# Side-chain edits in a minibinder against a cyclophilin-like protein

The target was a bacterial cyclophilin-like domain-containing protein.

Target sequence: MNAASVSAADDHSYYTPESGTPMRIRLTAGETVLSATLADNATARDFASLLPLTLQTDDLFKREKYGRLPRSLAEGGEPRFSYEVGDIAYWSPGPDIAIFYAHDGQSIPDPGIVILGTIDSGADALKKYDGAVDVTIEAID

Starting binder sequence: MFDAFKLLDEVYDLFKKVNPTKYGFFMYLRHKAYLEYLIEKGKTDKETLLEFFEEFVRVMSFVKGLEGNKELREKALKLVYEEVN

This is the structural model for those sequences.
Amino acid sequence: MNAASVSAADDHSYYTPESGTPMRIRLTAGETVLSATLADNATARDFASLLPLTLQTDDLFKREKYGRLPRSLAEGGEPRFSYEVGDIAYWSPGPDIAIFYAHDGQSIPDPGIVILGTIDSGADALKKYDGAVDVTIEAID
Amino acid sequence: MFDAFKLLDEVYDLFKKVNPTKYGFFMYLRHKAYLEYLIEKGKTDKETLLEFFEEFVRVMSFVKGLEGNKELREKALKLVYEEVN
Repeated sequence: MNAASVSAADDHSYYTPESGTPMRIRLTAGETVLSATLADNATARDFASLLPLTLQTDDLFKREKYGRLPRSLAEGGEPRFSYEVGDIAYWSPGPDIAIFYAHDGQSIPDPGIVILGTIDSGADALKKYDGAVDVTIEAID
Repeated sequence: MFDAFKLLDEVYDLFKKVNPTKYGFFMYLRHKAYLEYLIEKGKTDKETLLEFFEEFVRVMSFVKGLEGNKELREKALKLVYEEVN
């Protein structure tokens, strides 16, 4: 093992998903399929432990899809009071996930949100679902 | 001329009286903050306010412990339509 693996043989030592590669996830809503990248915080890692997950979502303020989580997530992510289109956020009083597909300029009120991840592109496609839509979230291999 | 915050409180009170929950209270607070935002931005035409209150009733109607209560939802919507018009 020593001669074969030390320098070049073991891609796992440099590229293992657990140790350094950002975790990727897929969101599926109706016909819409989006990829996203999880944030590097304890709350996002706890969220990842729930996957695969199907959430019943509805629209809120014509800017986000929100859905209730089956349980609260671990503390550790720093709360924010602003968002960007594509953010996947945790709202602890729900406990809820919010998936932002548009921006209206409102600051998020107390207790704020913890960013779990960000949709890589195309989040505005969720706008076409004019109300309730189920969102399936799963890890990408 | 109606007072939008008074209406928000009256609608919330209908749901609270049936089943007060922590989640319902936080959804009320979230909507109160959004109403403040709408007023600050001058987005207070009747159509916008009606959409806001209809959404609030929908959200409160799906709070755990309140879901499936069609009579409560209809009562809340009737109040909204009476006051916003």

All structures and binding effects described here were computed, and none was measured experimentally.

## Tyrosine 23 to glutamine, methionine 27 to leucine, tyrosine 37 to histidine

Against the starting design, the first incumbent, this variant was predicted to be far worse. All three edits lay on the binder's second helix. Tyr23 had packed against the target's Arg68, Gly94 and Asp96, hydrogen-bonding to Asp96, whereas glutamine only grazed them. Leu27 exchanged the target's Trp91 for Tyr66, and His37 kept Gln106 but lost Asp104.

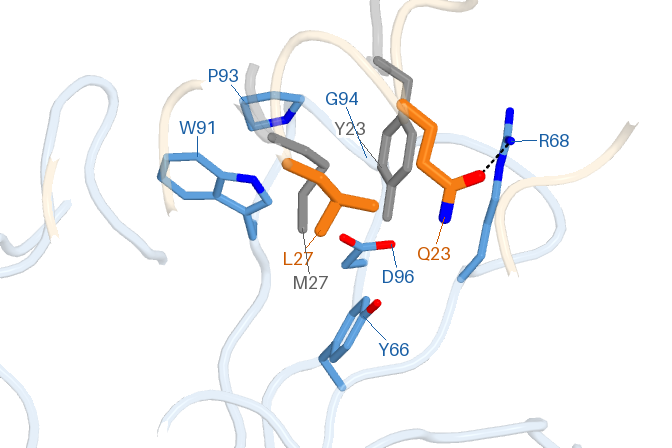
Tyrosine 23 to glutamine and methionine 27 to leucine near target Tyr66, Trp91 and Asp96, with old side chains gray, new ones orange and target residues blue. These views use one predicted model apiece and draw its polar contacts as dashes; the text follows the consensus of the predictions, so the two can differ.

## Arginine 30 to glutamine, glutamate 55 to phenylalanine, valine 59 to leucine

The modelled variant probably bound far more weakly. Arg30, on the second helix, had formed a salt bridge with the target's Glu64, which neutral glutamine cannot make. On the third helix, Glu55 had hydrogen-bonded to the target's Phe61 backbone, while Val59 had made little contact. No reliable binding pose emerged, leaving the cause unresolved.

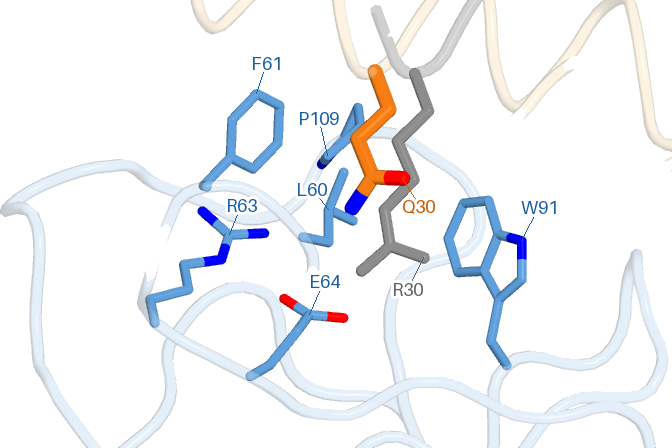
Arginine 30 to glutamine near target Phe61, Glu64 and Trp91.

## Threonine 21 to serine, tyrosine 34 to lysine

Affinity was estimated to be close to the incumbent's, and neither edit was kept. Binder position 21, in a loop, had no lasting contact either way. On the second helix, Lys34 preserved tyrosine's packing against the target's Phe61 and Gln106 and replaced its hydrogen bond to Asp104 with a salt bridge. Repulsion from the target's nearby Arg63 may have offset that gain.

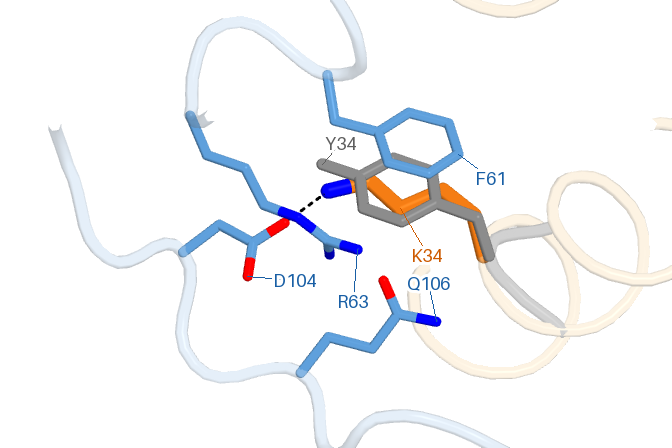
Tyrosine 34 to lysine near target Phe61, Arg63, Asp104 and Gln106.

## Tyrosine 34 to arginine, tyrosine 37 to phenylalanine

This variant was predicted to be better and became the incumbent, carrying both edits forward. Arg34 also sat near the target's Arg63, but its branched guanidinium group allowed both a salt bridge to Asp104 and a hydrogen bond to Gln106, with Phe61 packing retained. Phe37 gave up tyrosine's hydrogen bond to the target's Asp104 backbone and lay against Gly105 and Gln106. The two contributions could not be separated.

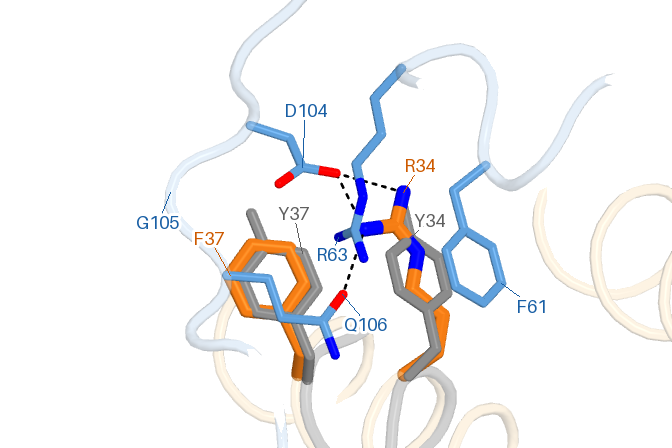
Tyrosine 34 to arginine and tyrosine 37 to phenylalanine near target Asp104, Gly105 and Gln106.

## Arginine 30 to tyrosine, phenylalanine 37 to leucine

Binding was probably far weaker, according to the prediction. The edits removed the charge that paired with the target's Glu64 and the ring that covered its Gly105 and Gln106. The variant could not be placed dependably, so its contacts were unknown.

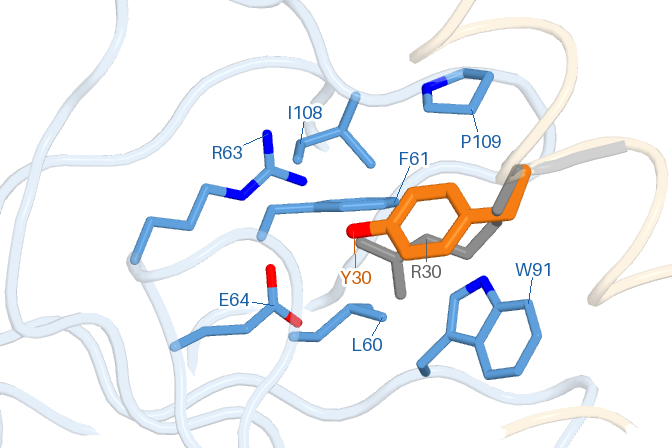
Arginine 30 to tyrosine, laid onto the earlier design's pose, near target Glu64 and Trp91.

## Tyrosine 23 to isoleucine, phenylalanine 26 to asparagine

Estimated affinity fell below the incumbent's. Of tyrosine's partners on the target, Ile23 retained only Arg68 and could offer Asp96 no hydrogen bond. Asn26, a turn along the helix, kept the target's Pro93 but lost Trp91. Both smaller side chains thus left that tryptophan less covered, a plausible cost.

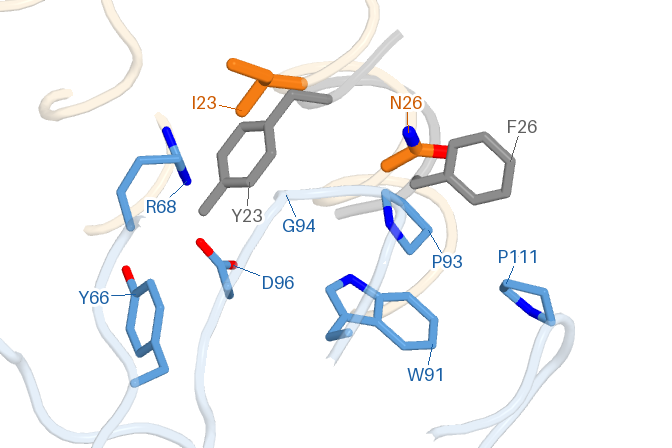
Tyrosine 23 to isoleucine and phenylalanine 26 to asparagine near target Trp91, Pro93 and Asp96.

## Arginine 30 to lysine, phenylalanine 37 to leucine

Relative to the incumbent, the prediction was far worse. Lys30 packed against the target's Phe61 and Trp91 but formed no salt bridge with Glu64, suggesting that arginine's reach mattered as well as its charge. Leu37 lost the target's Gly105, and the binder's Tyr23 shifted away from Arg68 and Asp96.

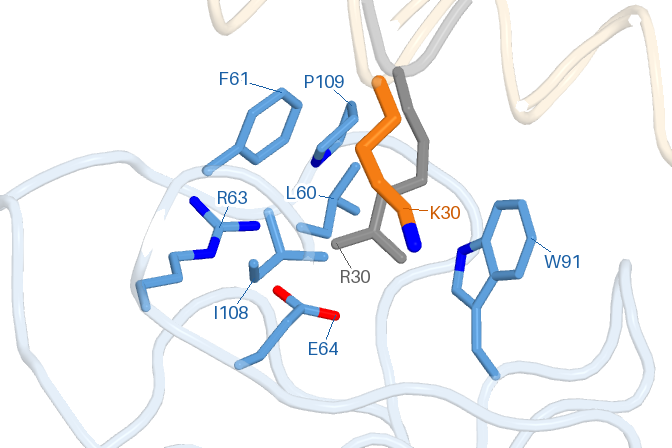
Arginine 30 to lysine near target Phe61, Glu64 and Trp91.

## Tyrosine 23 to serine, histidine 31 to tryptophan, phenylalanine 37 to tryptophan

In the model, this variant probably bound far less well. Ser23 appeared too short to reach the target's Arg68 or Asp96. Trp31, midway along the second helix, added the target's Leu60 to histidine's Phe61 contact, and Trp37 traded Gly105 for Asp104. The binder's Glu55 lost its hydrogen bond and Phe26 its contact with target Trp91, perhaps because the larger rings disturbed the fit.

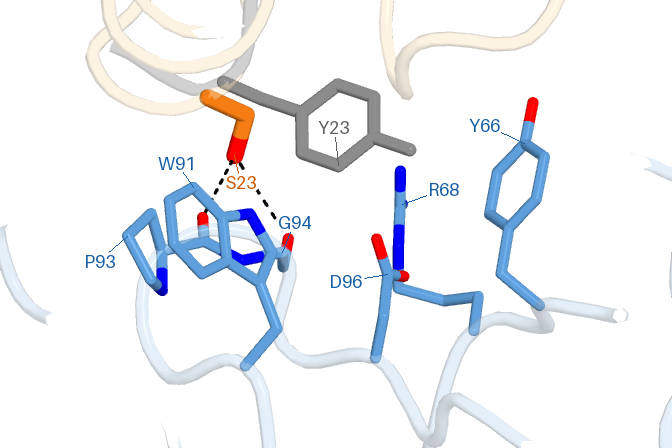
Tyrosine 23 to serine near target Pro93, Gly94 and Asp96.

## Tyrosine 23 to phenylalanine, alanine 33 to glutamate, glutamate 55 to aspartate

Affinity was estimated to be far lower. Lacking a hydroxyl, Phe23 lost the target's Asp96 and Arg68, although it gained a backbone hydrogen bond to Pro93. Glu33, on the second helix, touched the target's Pro109 as alanine had. Asp55, one methylene shorter than glutamate, held no stable contact, and neighbouring Arg58 lost its hydrogen bond to the target's Asp59 backbone.

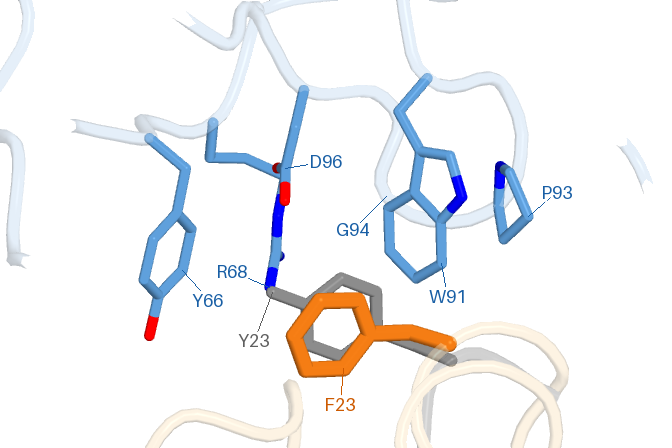
Tyrosine 23 to phenylalanine near target Arg68, Pro93 and Asp96.

## Arginine 30 to valine, arginine 34 to tyrosine, glutamate 55 to alanine

The computed outcome was far worse than the incumbent's. The edits removed the side chains that had bonded to the target's Glu64, Asp104 and Phe61 backbone, respectively, and no credible pose remained. Since the starting design had accommodated Tyr34, suspicion fell more on the other two.

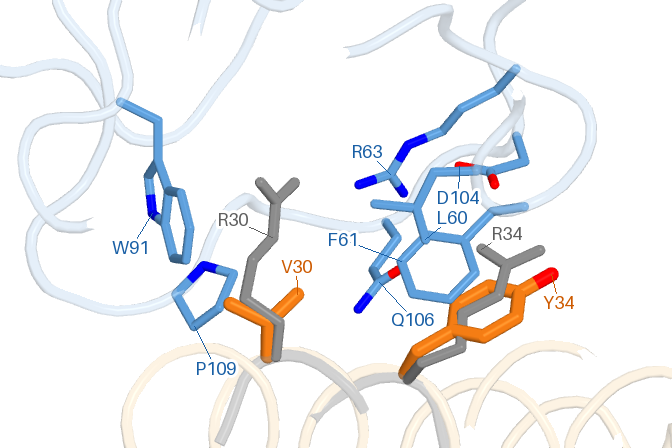
Arginine 30 to valine and arginine 34 to tyrosine, laid onto the earlier design's pose, near target Phe61, Trp91 and Asp104.

## Histidine 31 to methionine, arginine 34 to glutamate, valine 59 to isoleucine

The modelled complex was probably far weaker. Met31 retained the target's Phe61, and Ile59 made firmer contact with Leu60. Glu34 paired with the target's Arg63, but now faced the like-charged Asp104 and lost the hydrogen bond to Gln106. Satisfying Asp104 may therefore have mattered more than satisfying Arg63.

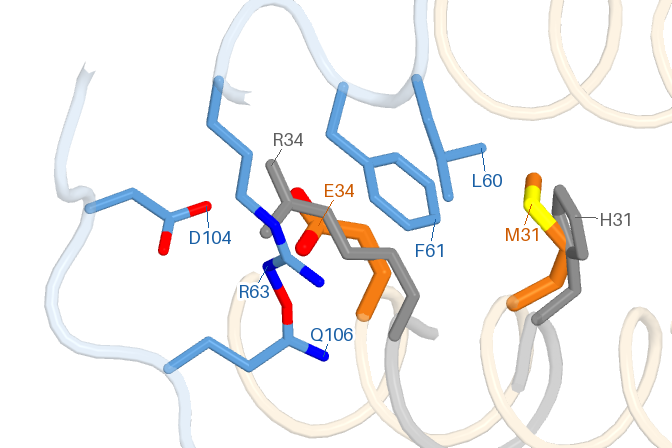
Arginine 34 to glutamate and histidine 31 to methionine near target Phe61, Arg63 and Asp104.

## Phenylalanine 26 to leucine, phenylalanine 37 to tyrosine

Estimated affinity was lower than the incumbent's. Leu26 still touched the target's Trp91 and Pro93, while Tyr37 kept Gly105 and Gln106 and restored the hydrogen bond to the Asp104 backbone. These contacts did not explain the decline.

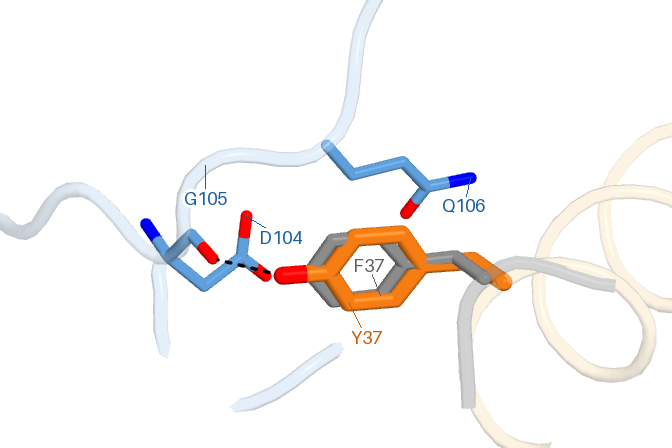
Phenylalanine 37 to tyrosine near target Asp104, Gly105 and Gln106.

## Tyrosine 23 to arginine, methionine 27 to isoleucine, arginine 34 to glutamine

This combination was predicted to be far worse. Arg23 formed a salt bridge with the target's Asp96 and a hydrogen bond to the Gly94 backbone, but approached the positive Arg68 and lost Trp91. Ile27 kept the target's Trp91 but lost Tyr66, which methionine had reached in the incumbent. Neutral Gln34 forfeited the salt bridge to Asp104.

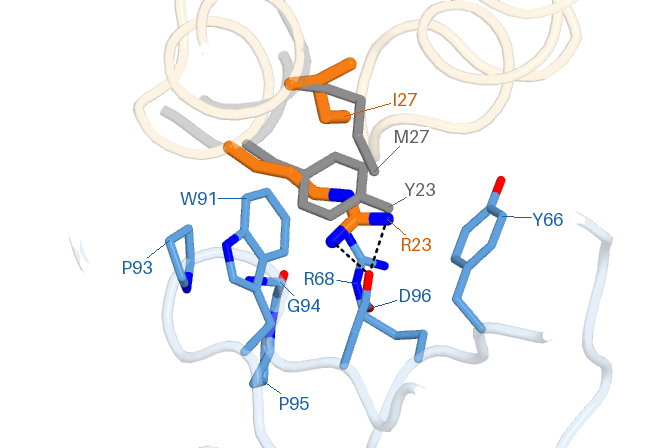
Tyrosine 23 to arginine and methionine 27 to isoleucine near target Tyr66, Arg68, Trp91 and Asp96.

## Methionine 27 to isoleucine, arginine 34 to glutamine

Here the prediction again indicated far weaker binding. Shorter, branched Ile27 missed the target's Tyr66, and Gln34 hydrogen-bonded to Arg63 in place of arginine's bonds to Asp104 and Gln106. This pair sufficed for a large loss, so the preceding result could not be blamed specifically on Arg23.

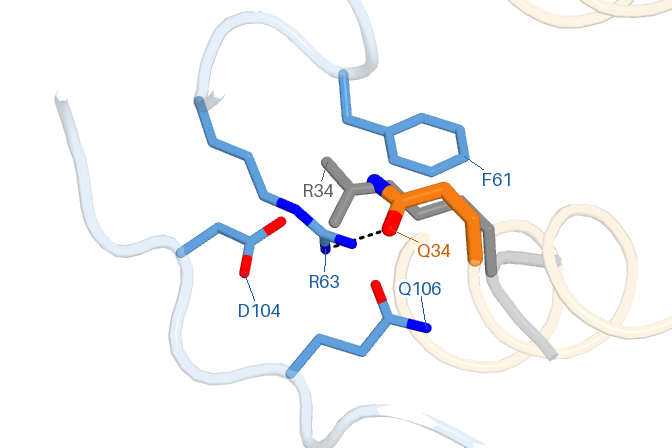
Arginine 34 to glutamine near target Phe61, Arg63 and Asp104.

## Methionine 1 to glycine, tyrosine 23 to arginine, lysine 64 to leucine

Affinity was estimated to be far higher, and all three edits passed into the new incumbent. Arg23 replaced tyrosine's hydrogen bond to the target's Asp96 with a salt bridge and packed against Gly94 and Arg68, despite the latter's like charge. The binder's Lys22, Met27 and Phe62 gained contacts with target Pro93, Leu60 and Thr57, respectively. Position 1, at the terminus, and position 64, on the third helix, made no persistent contact before or after. Arg23 was thus the likeliest contributor, although indirect effects of the others could not be excluded.

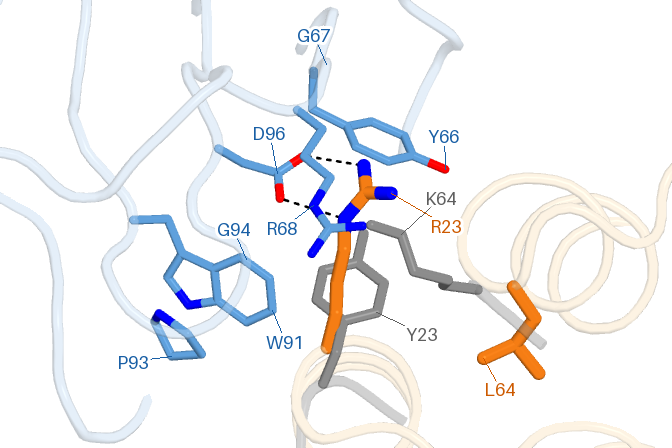
Tyrosine 23 to arginine and lysine 64 to leucine, with target Arg68, Gly94 and Asp96.

## Methionine 27 to tryptophan, phenylalanine 62 to valine, valine 63 to leucine

Against the new incumbent, the prediction was far worse. Trp27 kept methionine's partners and added a hydrogen bond to the target's Asp96. On the third helix, however, Val62 largely vacated the target's Thr57, Asp58 and Tyr66, which phenylalanine had covered, and Leu63 also lost Tyr66. That lost packing may have outweighed the added bond.

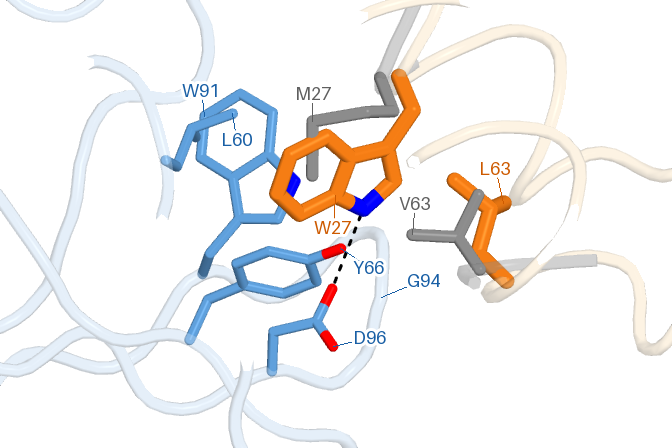
Methionine 27 to tryptophan and valine 63 to leucine near target Tyr66, Trp91 and Asp96.

## Phenylalanine 26 to leucine, phenylalanine 37 to lysine

The modelled variant probably bound far more weakly. Leu26 kept the target's Pro93 but lost Trp91 and Pro111, while Lys37 left Gly105 and scarcely reached Gln106. The binder's Met27 also lost target Trp91. Flat rings seemed to cover both patches better than aliphatic chains.

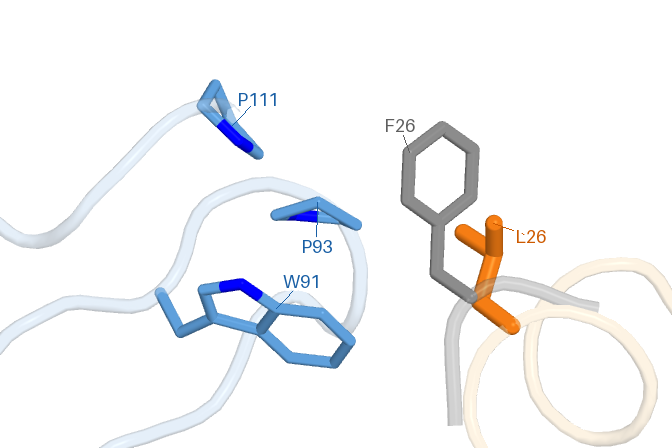
Phenylalanine 26 to leucine near target Trp91, Pro93 and Pro111.

## Arginine 30 to tryptophan, arginine 58 to asparagine, phenylalanine 62 to tyrosine

Affinity was estimated to be below the incumbent's. Trp30 packed broadly against the target's Leu60, Phe61, Trp91, Ile108 and Pro109 but sacrificed the Glu64 salt bridge. Asn58 lost arginine's bonds to the target's Asp58 and Asp59, and Tyr62 traded Thr57 packing for a hydrogen bond to the Gln56 backbone. The additional packing apparently could not replace the lost charge pairs.

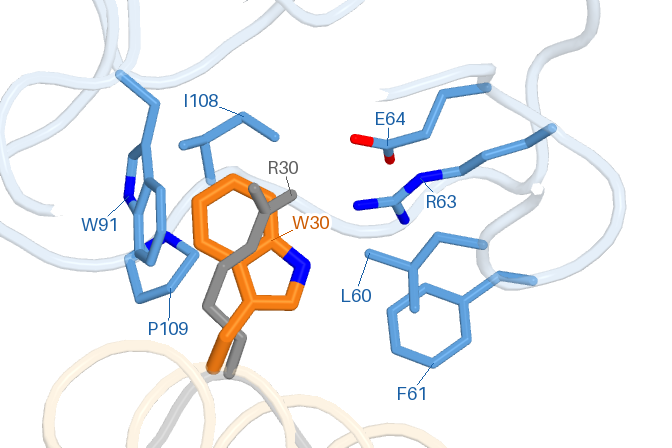
Arginine 30 to tryptophan near target Phe61, Glu64, Trp91 and Ile108.

## The final design and the target's preferences

The best design combined methionine 1 to glycine, tyrosine 23 to arginine, tyrosine 34 to arginine, tyrosine 37 to phenylalanine and lysine 64 to leucine. It was predicted to bind far better than the start, with a confidently modelled interface.

Final binder sequence: GFDAFKLLDEVYDLFKKVNPTKRGFFMYLRHKARLEFLIEKGKTDKETLLEFFEEFVRVMSFVLGLEGNKELREKALKLVYEEVN

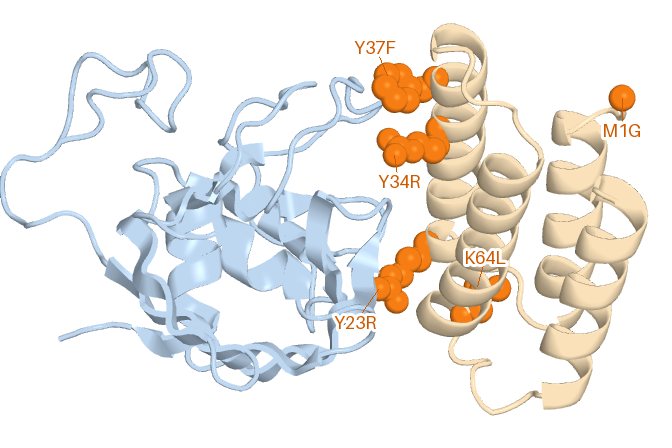
The final complex, with the target pale blue, the binder pale orange and side chains differing from the start as orange spheres.

Because edits were always combined, preferences at individual positions remained inferences. The predictions favored arginines at binder positions 23, 30, 34 and 58, paired with the target's Asp96, Glu64, Asp104 and Asp58, even where target arginines lay close by. They also favored phenylalanine at 26 against the target's Trp91 and Pro93, at 37 against Gly105 and Gln106, and at 62 against Tyr66. Flexible Met27 spanned the target's Leu60, Tyr66 and Trp91, while Glu55 had the length to reach the Phe61 backbone.

The predictions disfavored variants that replaced Arg30, even with lysine, put glutamate or glutamine at 34, shortened Glu55, or removed the rings at 26, 37 or 62. At position 23, they argued against side chains unable to bond with the target's Asp96.